# Reading an Antibody Interface Around a Buried Charge on a BrnT Toxin

Some protein surfaces ask a binder for two opposite things at once. This site is mostly helix, and it sets a positively charged arginine among aromatic and aliphatic side chains, with a few polar groups between them. The arginine calls for negative charge and hydrogen bonds, while its neighbors call for greasy, well-fitted contact. A binder has to serve both within a small area.

The target is a BrnT family toxin from Luteibacter; such toxins are typically the toxic half of a bacterial toxin–antitoxin pair. The binder is an antibody Fv, a heavy-chain and a light-chain variable domain. Structures and binding outcomes alike are computed: they are plausible estimates from a prediction model, and nothing here has been measured.

Target sequence: MTGPRFEWDDEKARKNLSKHGITFTSAAEVFKDAWVLEEPDDRDYSEHRHIAIGVANRQTLFVVFTPRGESIRLISARKAARHEFTRYWNNRLLHA

Starting design, heavy chain then light chain: VH: QVQLQQSGTELKKPGASVKISCKATGYTFKFYLMEWIKQRPGHGLEWIGEIFPAIERTNYNENFKGKATFTANTSSNTVYMQLSSLTSEDSAVYYCARVNSSGSLAYWGQGTLVTVSA VL: DIVMTQSQKFMSTSVGDRVSVTCKASQNSDYLVAWYQEKPGQSPKTLIYSNSKRHSGVPDRFTGSASGTDFTLTITNVQSEDLAEYFCQQYGSYPDTFGGGTKLEIK

Predicted structure:
């Protein structure tokens, strides 16, 4: 099934690549992960910021995004921290 | 409770390799990261890297890439670290340590002394 | 890499005193800092994690705090068994890095 369309600010994407080594095109692949963990940011009502933890290109990533109608706006992407990594994999290994 | 039992002291010559084991008991082995830490006198503690046994995902400190290699055996609840092309700078005490849910190190092995001398 | 600096290599104190071991990070970031105790002839033991949370079984006379890039382990009512070397560690950004250690001596 084809997922949503993705959008982002090109300058933020370049800064994210420089800082974290992760392209937003690669980060978008997280949303194809059947085991992705998604959480809303309850404190960001103006943009409804969300967090996704999932696998893309053999890496477990932490992706910040905002839903925008039929699309997803990517805001940042990095490798998952230890607790995010173990949370994702424990859930997947226990329930797969 | 949680115990990490490391293999014994190693005496090696330059150019050799060594493989250190760390056997874990008291928890679900494959679901926790295990890390390796180097301690030399006067140099404090250095993070070598970590392994997630369930999928054998490794993450190495850049300074130890090519030096250290991690493997795990989930049937024996044991992680291993191999150090290659040993030099005197590899003489140290090496610890395995299990990462807890917070991301910090909670449980430490007893340490393995490696001495490299001609 | 983030450098963790413990500027005091040695501290001397007496039983019953209050001491503070400091650790400074080289950059501003959302740090996760832990503190370890290494007694002579023993492996390190975790005292504090997540800047200020005590590990199970650690006496409440050990407290951790953080302000910006400054991290502090405070020991109140120092006991003779607190003779040890104390290390800070940041583990919020790879690679993990440790402070150089502070040896606490008890008079």
């Amino acid at each position: 099934m084809t997922g949503p369309r993705f959008e982002w600010d090109d300058e933020k994407a370049r800064k994210n690549l420089s800082k974290h080594g992760i392209t937003f095109t690669s980060a978008a692949e997280v949303f194809k992960d059947a085991w992705v963990l998604e959480e809303p940011d309850d404190r960001d009502y103006s943009e409804h910021r969300h967090i996704a933890i999932g696998v893309a290109n053999r890496q477990t990533l932490f992706v910040v995004f905002t839903p925008r109608g039929e699309s997803i706006r990517l805001i940042s992407a990095r490798k998952a921290a230890r607790h995010e990594f173990t949370r994702y994999w424990n859930n997947r290994l226990l329930h797969a | 409770q949680v115990q990490l039992q490391q293999s014994g002291t190693e005496l090696k010559k330059p150019g050799a390799s060594v493989k250190i084991s760390c056997k874990a008991t008291g928890y679900t082995f494959k679901f926790y990261l295990m890390e390796w830490i180097k301690q030399r006198p006067g140099h404090g503690l250095e993070w070598i890297g970590e392994i997630f046994p369930a999928i054998e995902r490794t993450n190495y400190n850049e300074n130890f890439k090519g030096k250290a290699t991690f493997t795990a055996n989930t049937s024996s609840n044991t992680v291993y670290m191999q150090l290659s092309s040993l030099t005197s700078e590899d003489s140290a005490v090496y610890y395995c340590a299990r990462v807890n849910s917070s991301g910090s190190l909670a449980y430490w092995g007893q340490g393995t002394l490696v001495t490299v001398s001609a | 890499d983030i450098v963790m600096t413990q500027s005091q290599k040695f501290m001397s104190t007496s039983v019953g005193d209050r001491v503070s071991v400091t650790c400074k990070a080289s950059q501003n970031s959302d740090y996760l800092v832990a503190w370890y105790q290494e007694k002579p002839g023993q492996s390190p033991k975790t005292l504090i994690y997540s800047n200020s949370k005590r590990h199970s079984g650690v006496p409440d006379r050990f407290t951790g705090s953080a302000s910006g890039t400054d991290f502090t382990l405070t020991i109140t009512n120092v006991q003779s068994e607190d003779l040890a070397e104390y290390f800070c560690q940041q583990y919020g950004s790879y690679p993990d890095t440790f402070g150089g250690g502070t040896k606490l001596e008890i008079k």

Residues are numbered sequentially along each chain, not by an antibody scheme. In the starting model, heavy-chain Glu35 and Glu50 and light-chain Asp96 form salt bridges with the target's Arg82. Heavy-chain Phe31, Phe52 and Ile55 cover the greasy side, formed by the target's Phe85, Trp89, Leu93 and Leu94. Each design below is compared with the reference, meaning the best design so far.

## 1. Heavy-chain phenylalanine 31 to leucine, with light-chain leucine 32 to phenylalanine

This design is more likely to bind, by the model, and becomes the new reference. In CDR-H1, Leu31 keeps the contacts Phe31 had with the target's Asn90, Leu93 and Leu94. In CDR-L1, Leu32 had no steady contact with the target, whereas Phe32 rests against the target's His83. That added aromatic contact may help, but the two mutations arrive together and neither can be credited alone.

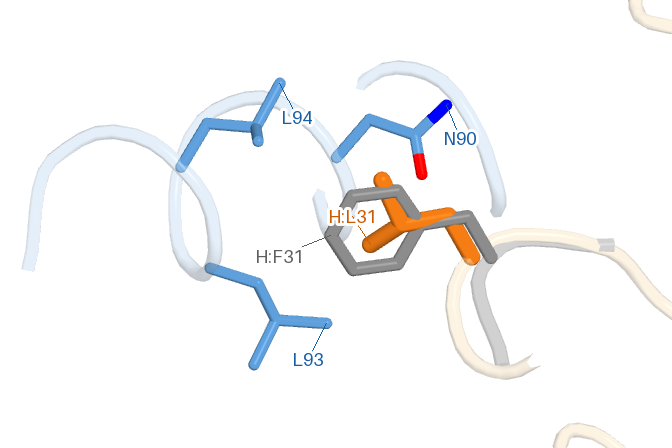
Heavy-chain phenylalanine 31 to leucine near the target's Asn90, Leu93 and Leu94 (old side chain gray, new one orange, target residues blue). Throughout, dashed lines are the polar contacts of just the one model drawn; the discussion ignores those that don't recur across predictions.

## 2. Heavy-chain leucine 33 to phenylalanine

The mutation is expected to enhance affinity, and the design replaces the reference. Position 33 sits in CDR-H1, where leucine lay against the target's Arg82. Phenylalanine keeps that contact and adds the target's Phe85. Nearby, heavy-chain Phe52 gains Thr86 and gives up Leu93, while Ile55 gains Phe85. A larger, aromatic side chain probably suits a spot between a cation and another aromatic ring.

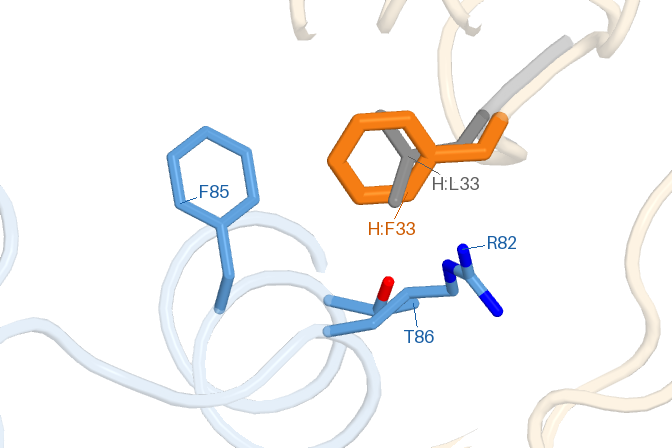
Heavy-chain leucine 33 to phenylalanine beside the target's Arg82, Phe85 and Thr86.

## 3. Heavy-chain serine 101 to leucine

By the model, this design is less likely to bind, so the reference stays. Ser101, in CDR-H3, makes only glancing contact with the target's His83. Leu101 reaches further, to Thr86 and Asn90 as well, but every touch remains slight. Perhaps a greasy side chain gains little beside such polar neighbors.

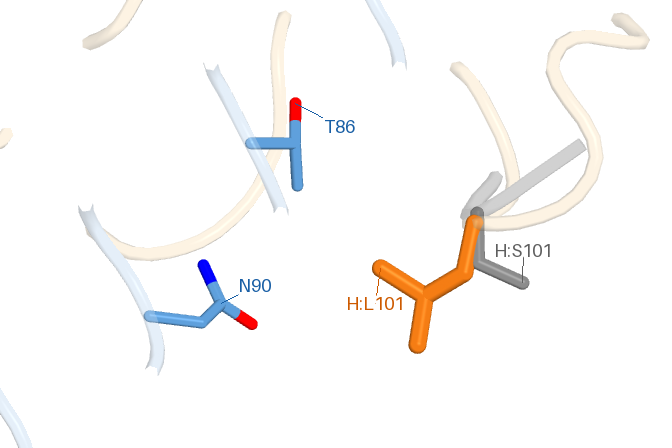
Heavy-chain serine 101 to leucine near the target's Thr86 and Asn90.

## 4. Heavy-chain alanine 54 to glycine, with heavy-chain serine 101 to leucine

Predicted binding is about level with the reference, which is kept. In CDR-H2, Ala54 packed against the target's Leu93, and Gly54, with no side chain, leaves only a faint contact. Leu101 makes the same slight touches as in the previous design. Since leucine 101 alone was predicted to be worse, glycine 54 seems to offset its cost in this setting, though the contacts do not show how.

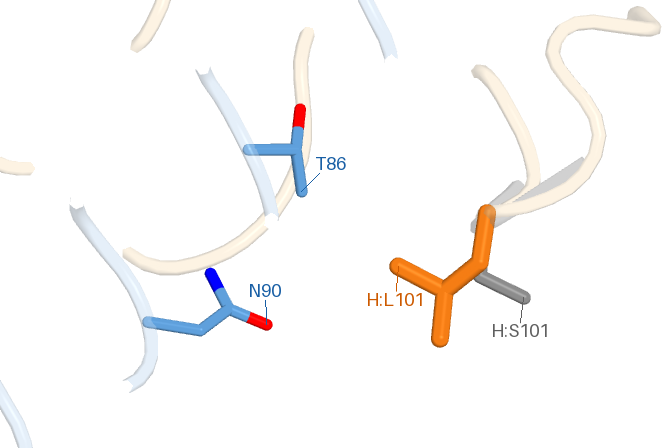
Heavy-chain serine 101 to leucine, from the design that also carries glycine 54, near the target's Thr86 and Asn90.

## 5. Heavy-chain serine 102 to alanine

No real change in affinity is expected, and the reference is retained. Ser102, in CDR-H3, has no steady contact with the target; Ala102 only grazes His83. Heavy-chain Ala54 loses its packing on Leu93 in this model. A small side chain replaces another small one at the edge of the interface, which probably explains why so little changes.

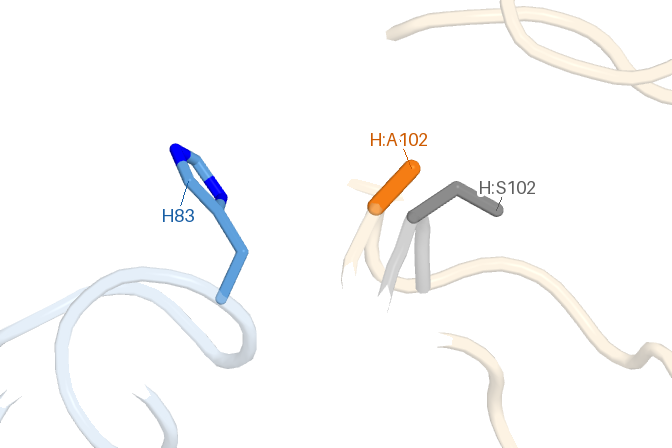
Heavy-chain serine 102 to alanine near the target's His83.

## 6. Light-chain tyrosine 94 to lysine

This design is far less likely to bind, by the model, and the reference stands. In CDR-L3, Tyr94 both hydrogen-bonds to the target's Arg82 and packs against it. Lys94 keeps no more than a marginal contact, and heavy-chain Ala54 also loses its packing on Leu93. The likely reason is charge: lysine brings a second positive group up to an arginine.

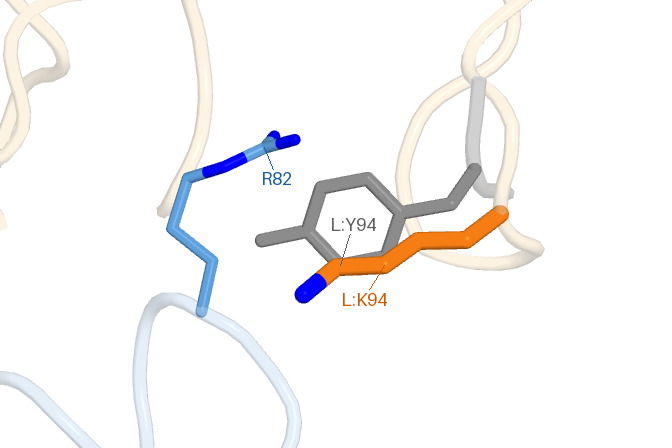
Light-chain tyrosine 94 to lysine at the target's Arg82.

## 7. Heavy-chain serine 101 to histidine

The model sees no clear difference from the reference, which remains in place. Unlike Ser101, with its passing touch on the target's His83, His101 packs against Thr86 and hydrogen-bonds to Asn90. Heavy-chain Phe52, however, loses its own contact with Thr86. The new polar contacts may simply be offset by that loss.

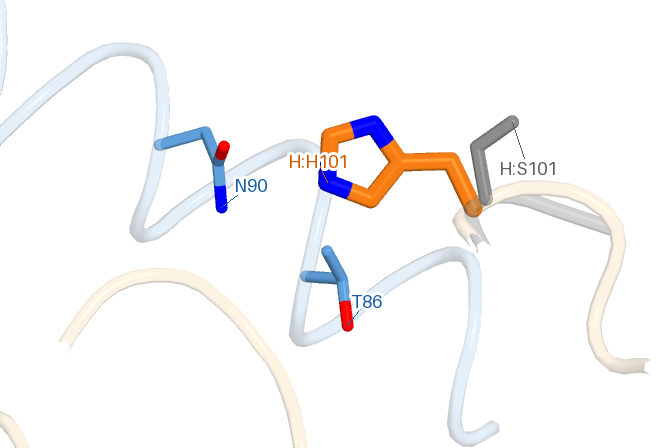
Heavy-chain serine 101 to histidine near the target's Thr86 and Asn90.

## 8. Heavy-chain phenylalanine 33 to proline

A large drop in affinity is expected, and the mutation is not carried forward. Phe33 packs on the target's Arg82 and Phe85. With proline there, the model no longer settles on a reliable placement for the residue against the target. Proline is smaller, lacks the aromatic ring and is conformationally rigid, so it is probably a poor replacement in this loop.

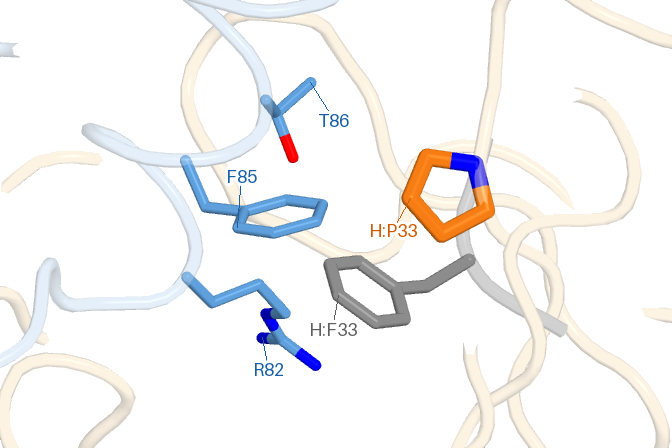
Heavy-chain phenylalanine 33 to proline beside the target's Arg82, Phe85 and Thr86.

## 9. Heavy-chain phenylalanine 33 to valine, with heavy-chain phenylalanine 52 to leucine

Again the design is far less likely to bind, by the model, and the reference is unchanged. Phe33 contacts the target's Arg82 and Phe85, while Phe52, in CDR-H2, covers Phe85, Thr86 and Trp89. Neither replacement is placed with confidence. Two aromatic rings are lost at once from an aromatic-rich surface, a plausible cause, but the share owed to each position remains unknown.

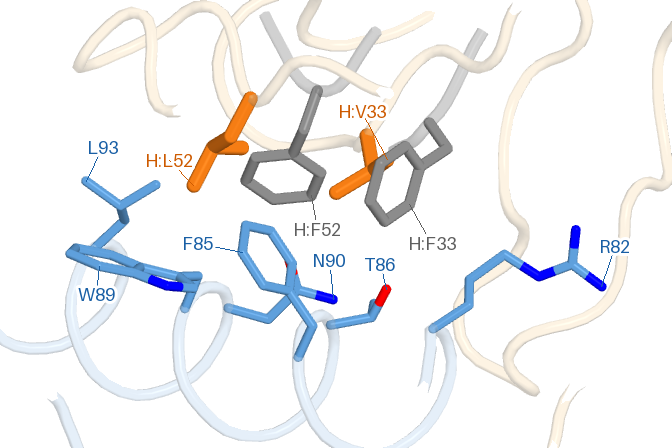
Heavy-chain phenylalanine 33 to valine and phenylalanine 52 to leucine, around the target's Arg82, Phe85, Thr86, Trp89, Asn90 and Leu93.

## 10. Heavy-chain alanine 54 to glycine, with heavy-chain valine 99 to threonine

The pair is expected to enhance affinity, and this design becomes the reference. Gly54 again gives up the packing of Ala54 on the target's Leu93, keeping a faint touch. In CDR-H3, Thr99 still packs on Arg82 as Val99 did. Threonine is similar in size to valine but more polar, which may suit a charged neighbor better. The gain belongs to the pair, as neither mutation is tested alone.

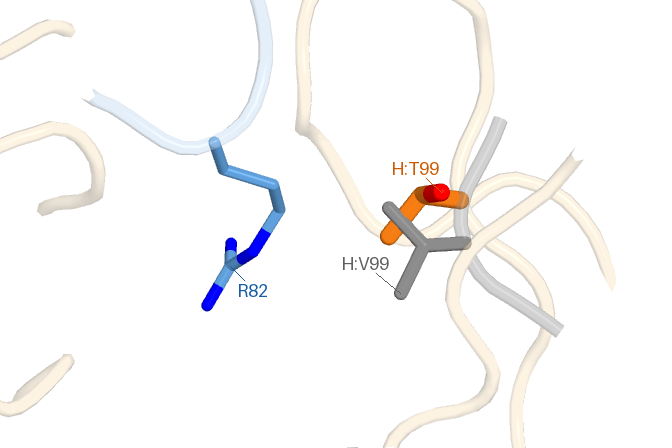
Heavy-chain valine 99 to threonine at the target's Arg82.

## 11. Heavy-chain glutamate 50 to aspartate, with light-chain aspartate 96 to lysine

Predicted affinity falls sharply, and the reference holds. Glu50 and Asp96 each form a salt bridge with the target's Arg82, and neither replacement is confidently positioned. Lysine 96 turns an attraction into a likely repulsion. Aspartate 50 keeps the negative charge on a shorter side chain, and its part in the loss cannot be separated.

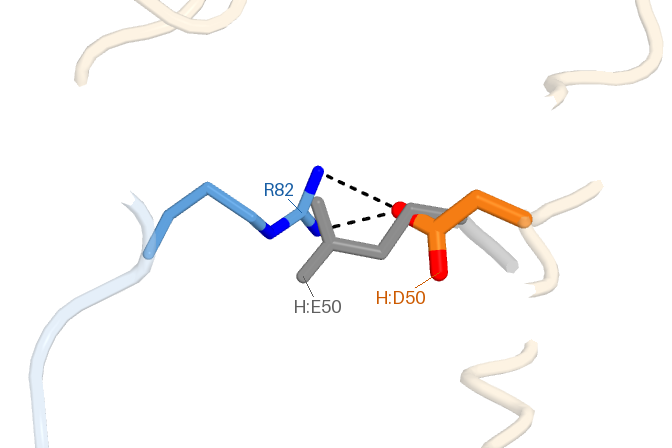
Heavy-chain glutamate 50 to aspartate at the target's Arg82.

## 12. Heavy-chain serine 101 to leucine

Tested against a reference that now carries Gly54 and Thr99, this mutation leaves predicted binding about the same, and it is not adopted. The contacts match those seen before: Ser101 grazes the target's His83, and Leu101 grazes His83, Thr86 and Asn90. The earlier penalty has faded, so the effect appears to depend on the surrounding residues. The contacts do not explain why.

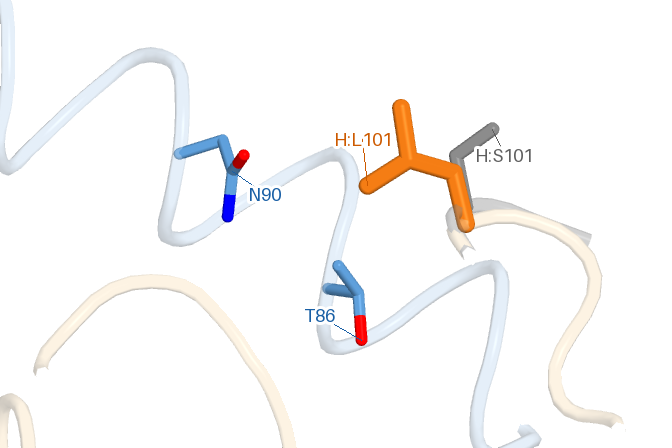
Heavy-chain serine 101 to leucine, in the background with glycine 54 and threonine 99, near the target's Thr86 and Asn90.

## 13. Heavy-chain isoleucine 55 to tryptophan, with heavy-chain serine 102 to tyrosine

By the model, this design is far less likely to bind, and the reference stays. Ile55, in CDR-H2, packs on the target's Phe85 and Trp89; Trp55 keeps both and adds Arg58. Tyr102 touches His83 as lightly as Ser102 did, and heavy-chain Arg57 gains a hydrogen bond to the backbone of the target's Ala80. The contacts look richer, so they do not account for the result. More contact is not always better predicted binding.

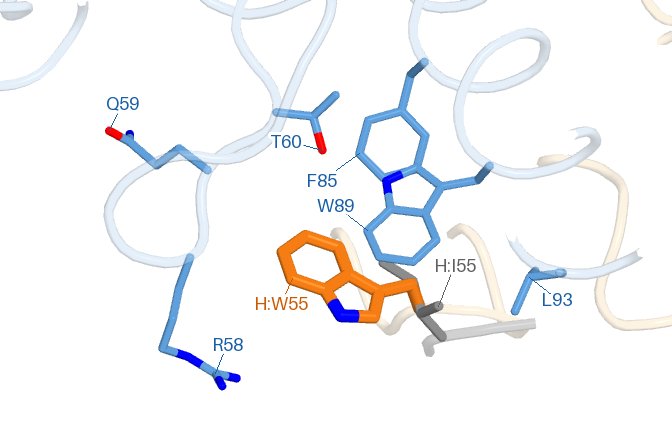
Heavy-chain isoleucine 55 to tryptophan near the target's Arg58, Phe85 and Trp89.

## 14. Heavy-chain arginine 57 to glutamate

Little or no change in affinity is expected, and the reference is kept. The side chain of Arg57, in CDR-H2, hydrogen-bonds to the backbone of the target's Arg58 and packs on Phe85. Glu57 keeps the packing but loses the hydrogen bond. That bond therefore seems to matter little, or the opposite charge near Arg58 may compensate.

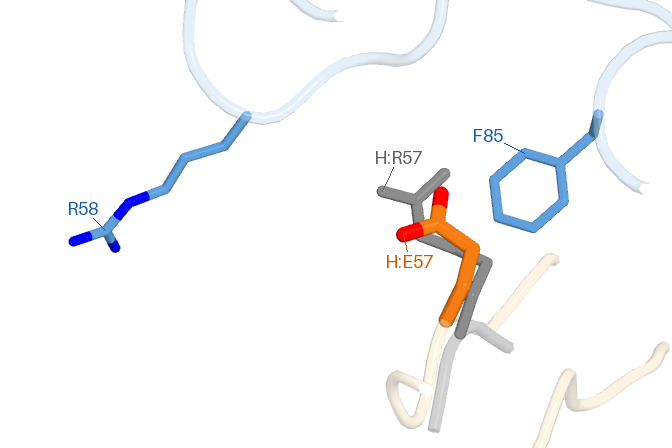
Heavy-chain arginine 57 to glutamate near the target's Arg58 and Phe85.

## 15. Heavy-chain leucine 31 to isoleucine, with heavy-chain isoleucine 55 to phenylalanine

This pair is expected to reduce affinity greatly, and the reference survives. Ile31 retains everything Leu31 had: a backbone hydrogen bond to the target's Asn90 and packing on Asn90, Leu93 and Leu94. Phe55 keeps Phe85 and Trp89 and adds Arg58, while Arg57 again bonds to the backbone of Ala80. Once more the contacts do not explain the loss. Phe55, like Trp55, is bulkier than isoleucine, which may be the problem.

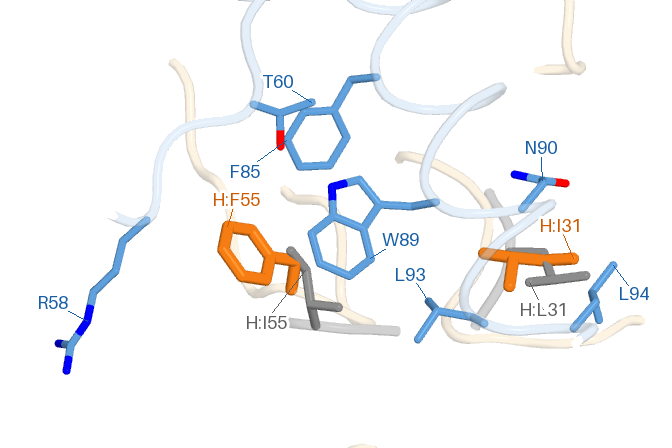
Heavy-chain leucine 31 to isoleucine and isoleucine 55 to phenylalanine, near the target's Arg58, Phe85, Trp89, Asn90, Leu93 and Leu94.

## 16. Heavy-chain leucine 31 to isoleucine, with heavy-chain serine 102 to alanine

The model rates this design about equal to the reference, which is not replaced. Ile31 again preserves the contacts of Leu31, and Ala102 grazes the target's His83 just as Ser102 does. Light-chain Tyr94 loses its packing on Arg82, without a visible penalty. Because isoleucine 31 is tolerated here, phenylalanine 55 becomes the likelier source of the previous design's loss.

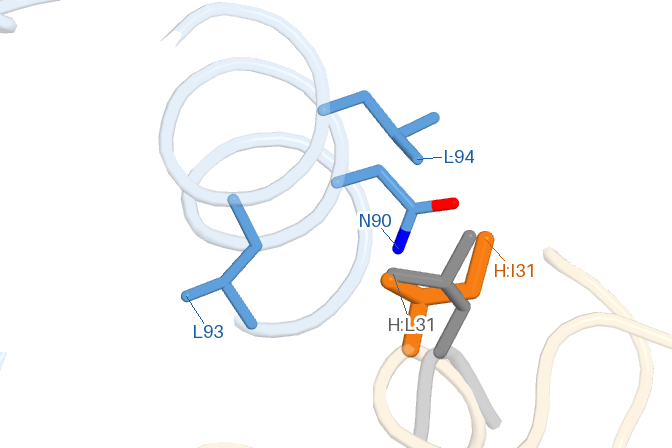
Heavy-chain leucine 31 to isoleucine near the target's Asn90, Leu93 and Leu94.

## The best design

The best design is the tenth, and it is predicted to bind far better than the start. It carries heavy-chain Leu31, Phe33, Gly54 and Thr99, and light-chain Phe32.

Best design, heavy chain then light chain: VH: QVQLQQSGTELKKPGASVKISCKATGYTFKLYFMEWIKQRPGHGLEWIGEIFPGIERTNYNENFKGKATFTANTSSNTVYMQLSSLTSEDSAVYYCARTNSSGSLAYWGQGTLVTVSA VL: DIVMTQSQKFMSTSVGDRVSVTCKASQNSDYFVAWYQEKPGQSPKTLIYSNSKRHSGVPDRFTGSASGTDFTLTITNVQSEDLAEYFCQQYGSYPDTFGGGTKLEIK

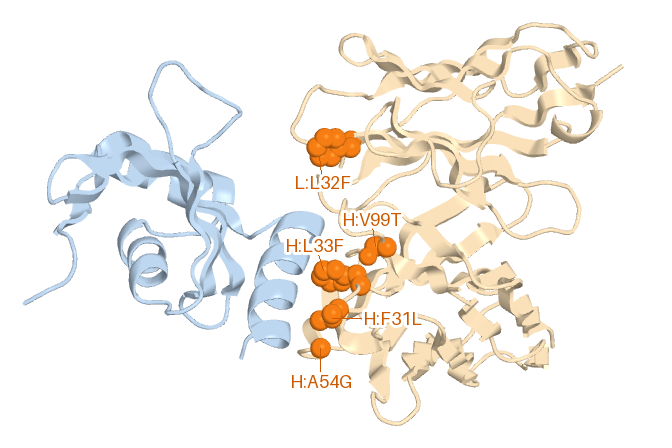
The whole complex, with the target in pale blue, the binder in pale orange and the side chains that differ from the start as orange spheres.

## What this target wants from a binder

The predictions favor a binder that surrounds the target's Arg82 with negative charge and covers the neighboring greasy surface with well-sized side chains. Heavy-chain Glu35 and Glu50 and light-chain Asp96 supply the charge. Glu35 is never varied, and the other two are changed only together, with a large predicted loss. Light-chain position 94 favors tyrosine, and lysine there is strongly disfavored; positive charge facing Arg82 is the clearest thing to avoid.

Heavy-chain position 33 favors phenylalanine: leucine is predicted to be weaker, proline much weaker, and valine fails alongside a change at 52. Phe52 is probably worth keeping for its contacts with Phe85 and Trp89, though it is never tested alone. Position 55 favors isoleucine, since both designs with a larger aromatic there fare far worse, each with a second mutation present. Position 31 accepts leucine or isoleucine against Asn90, Leu93 and Leu94.

Threonine 99 and glycine 54 are favored as a pair, as are leucine 31 and light-chain phenylalanine 32. Elsewhere the site is forgiving: position 57 takes arginine or glutamate, position 102 takes serine or alanine, and no replacement tried at serine 101 improves on it. Contacts alone are an incomplete guide, because some designs that gain them are still predicted to bind far less well.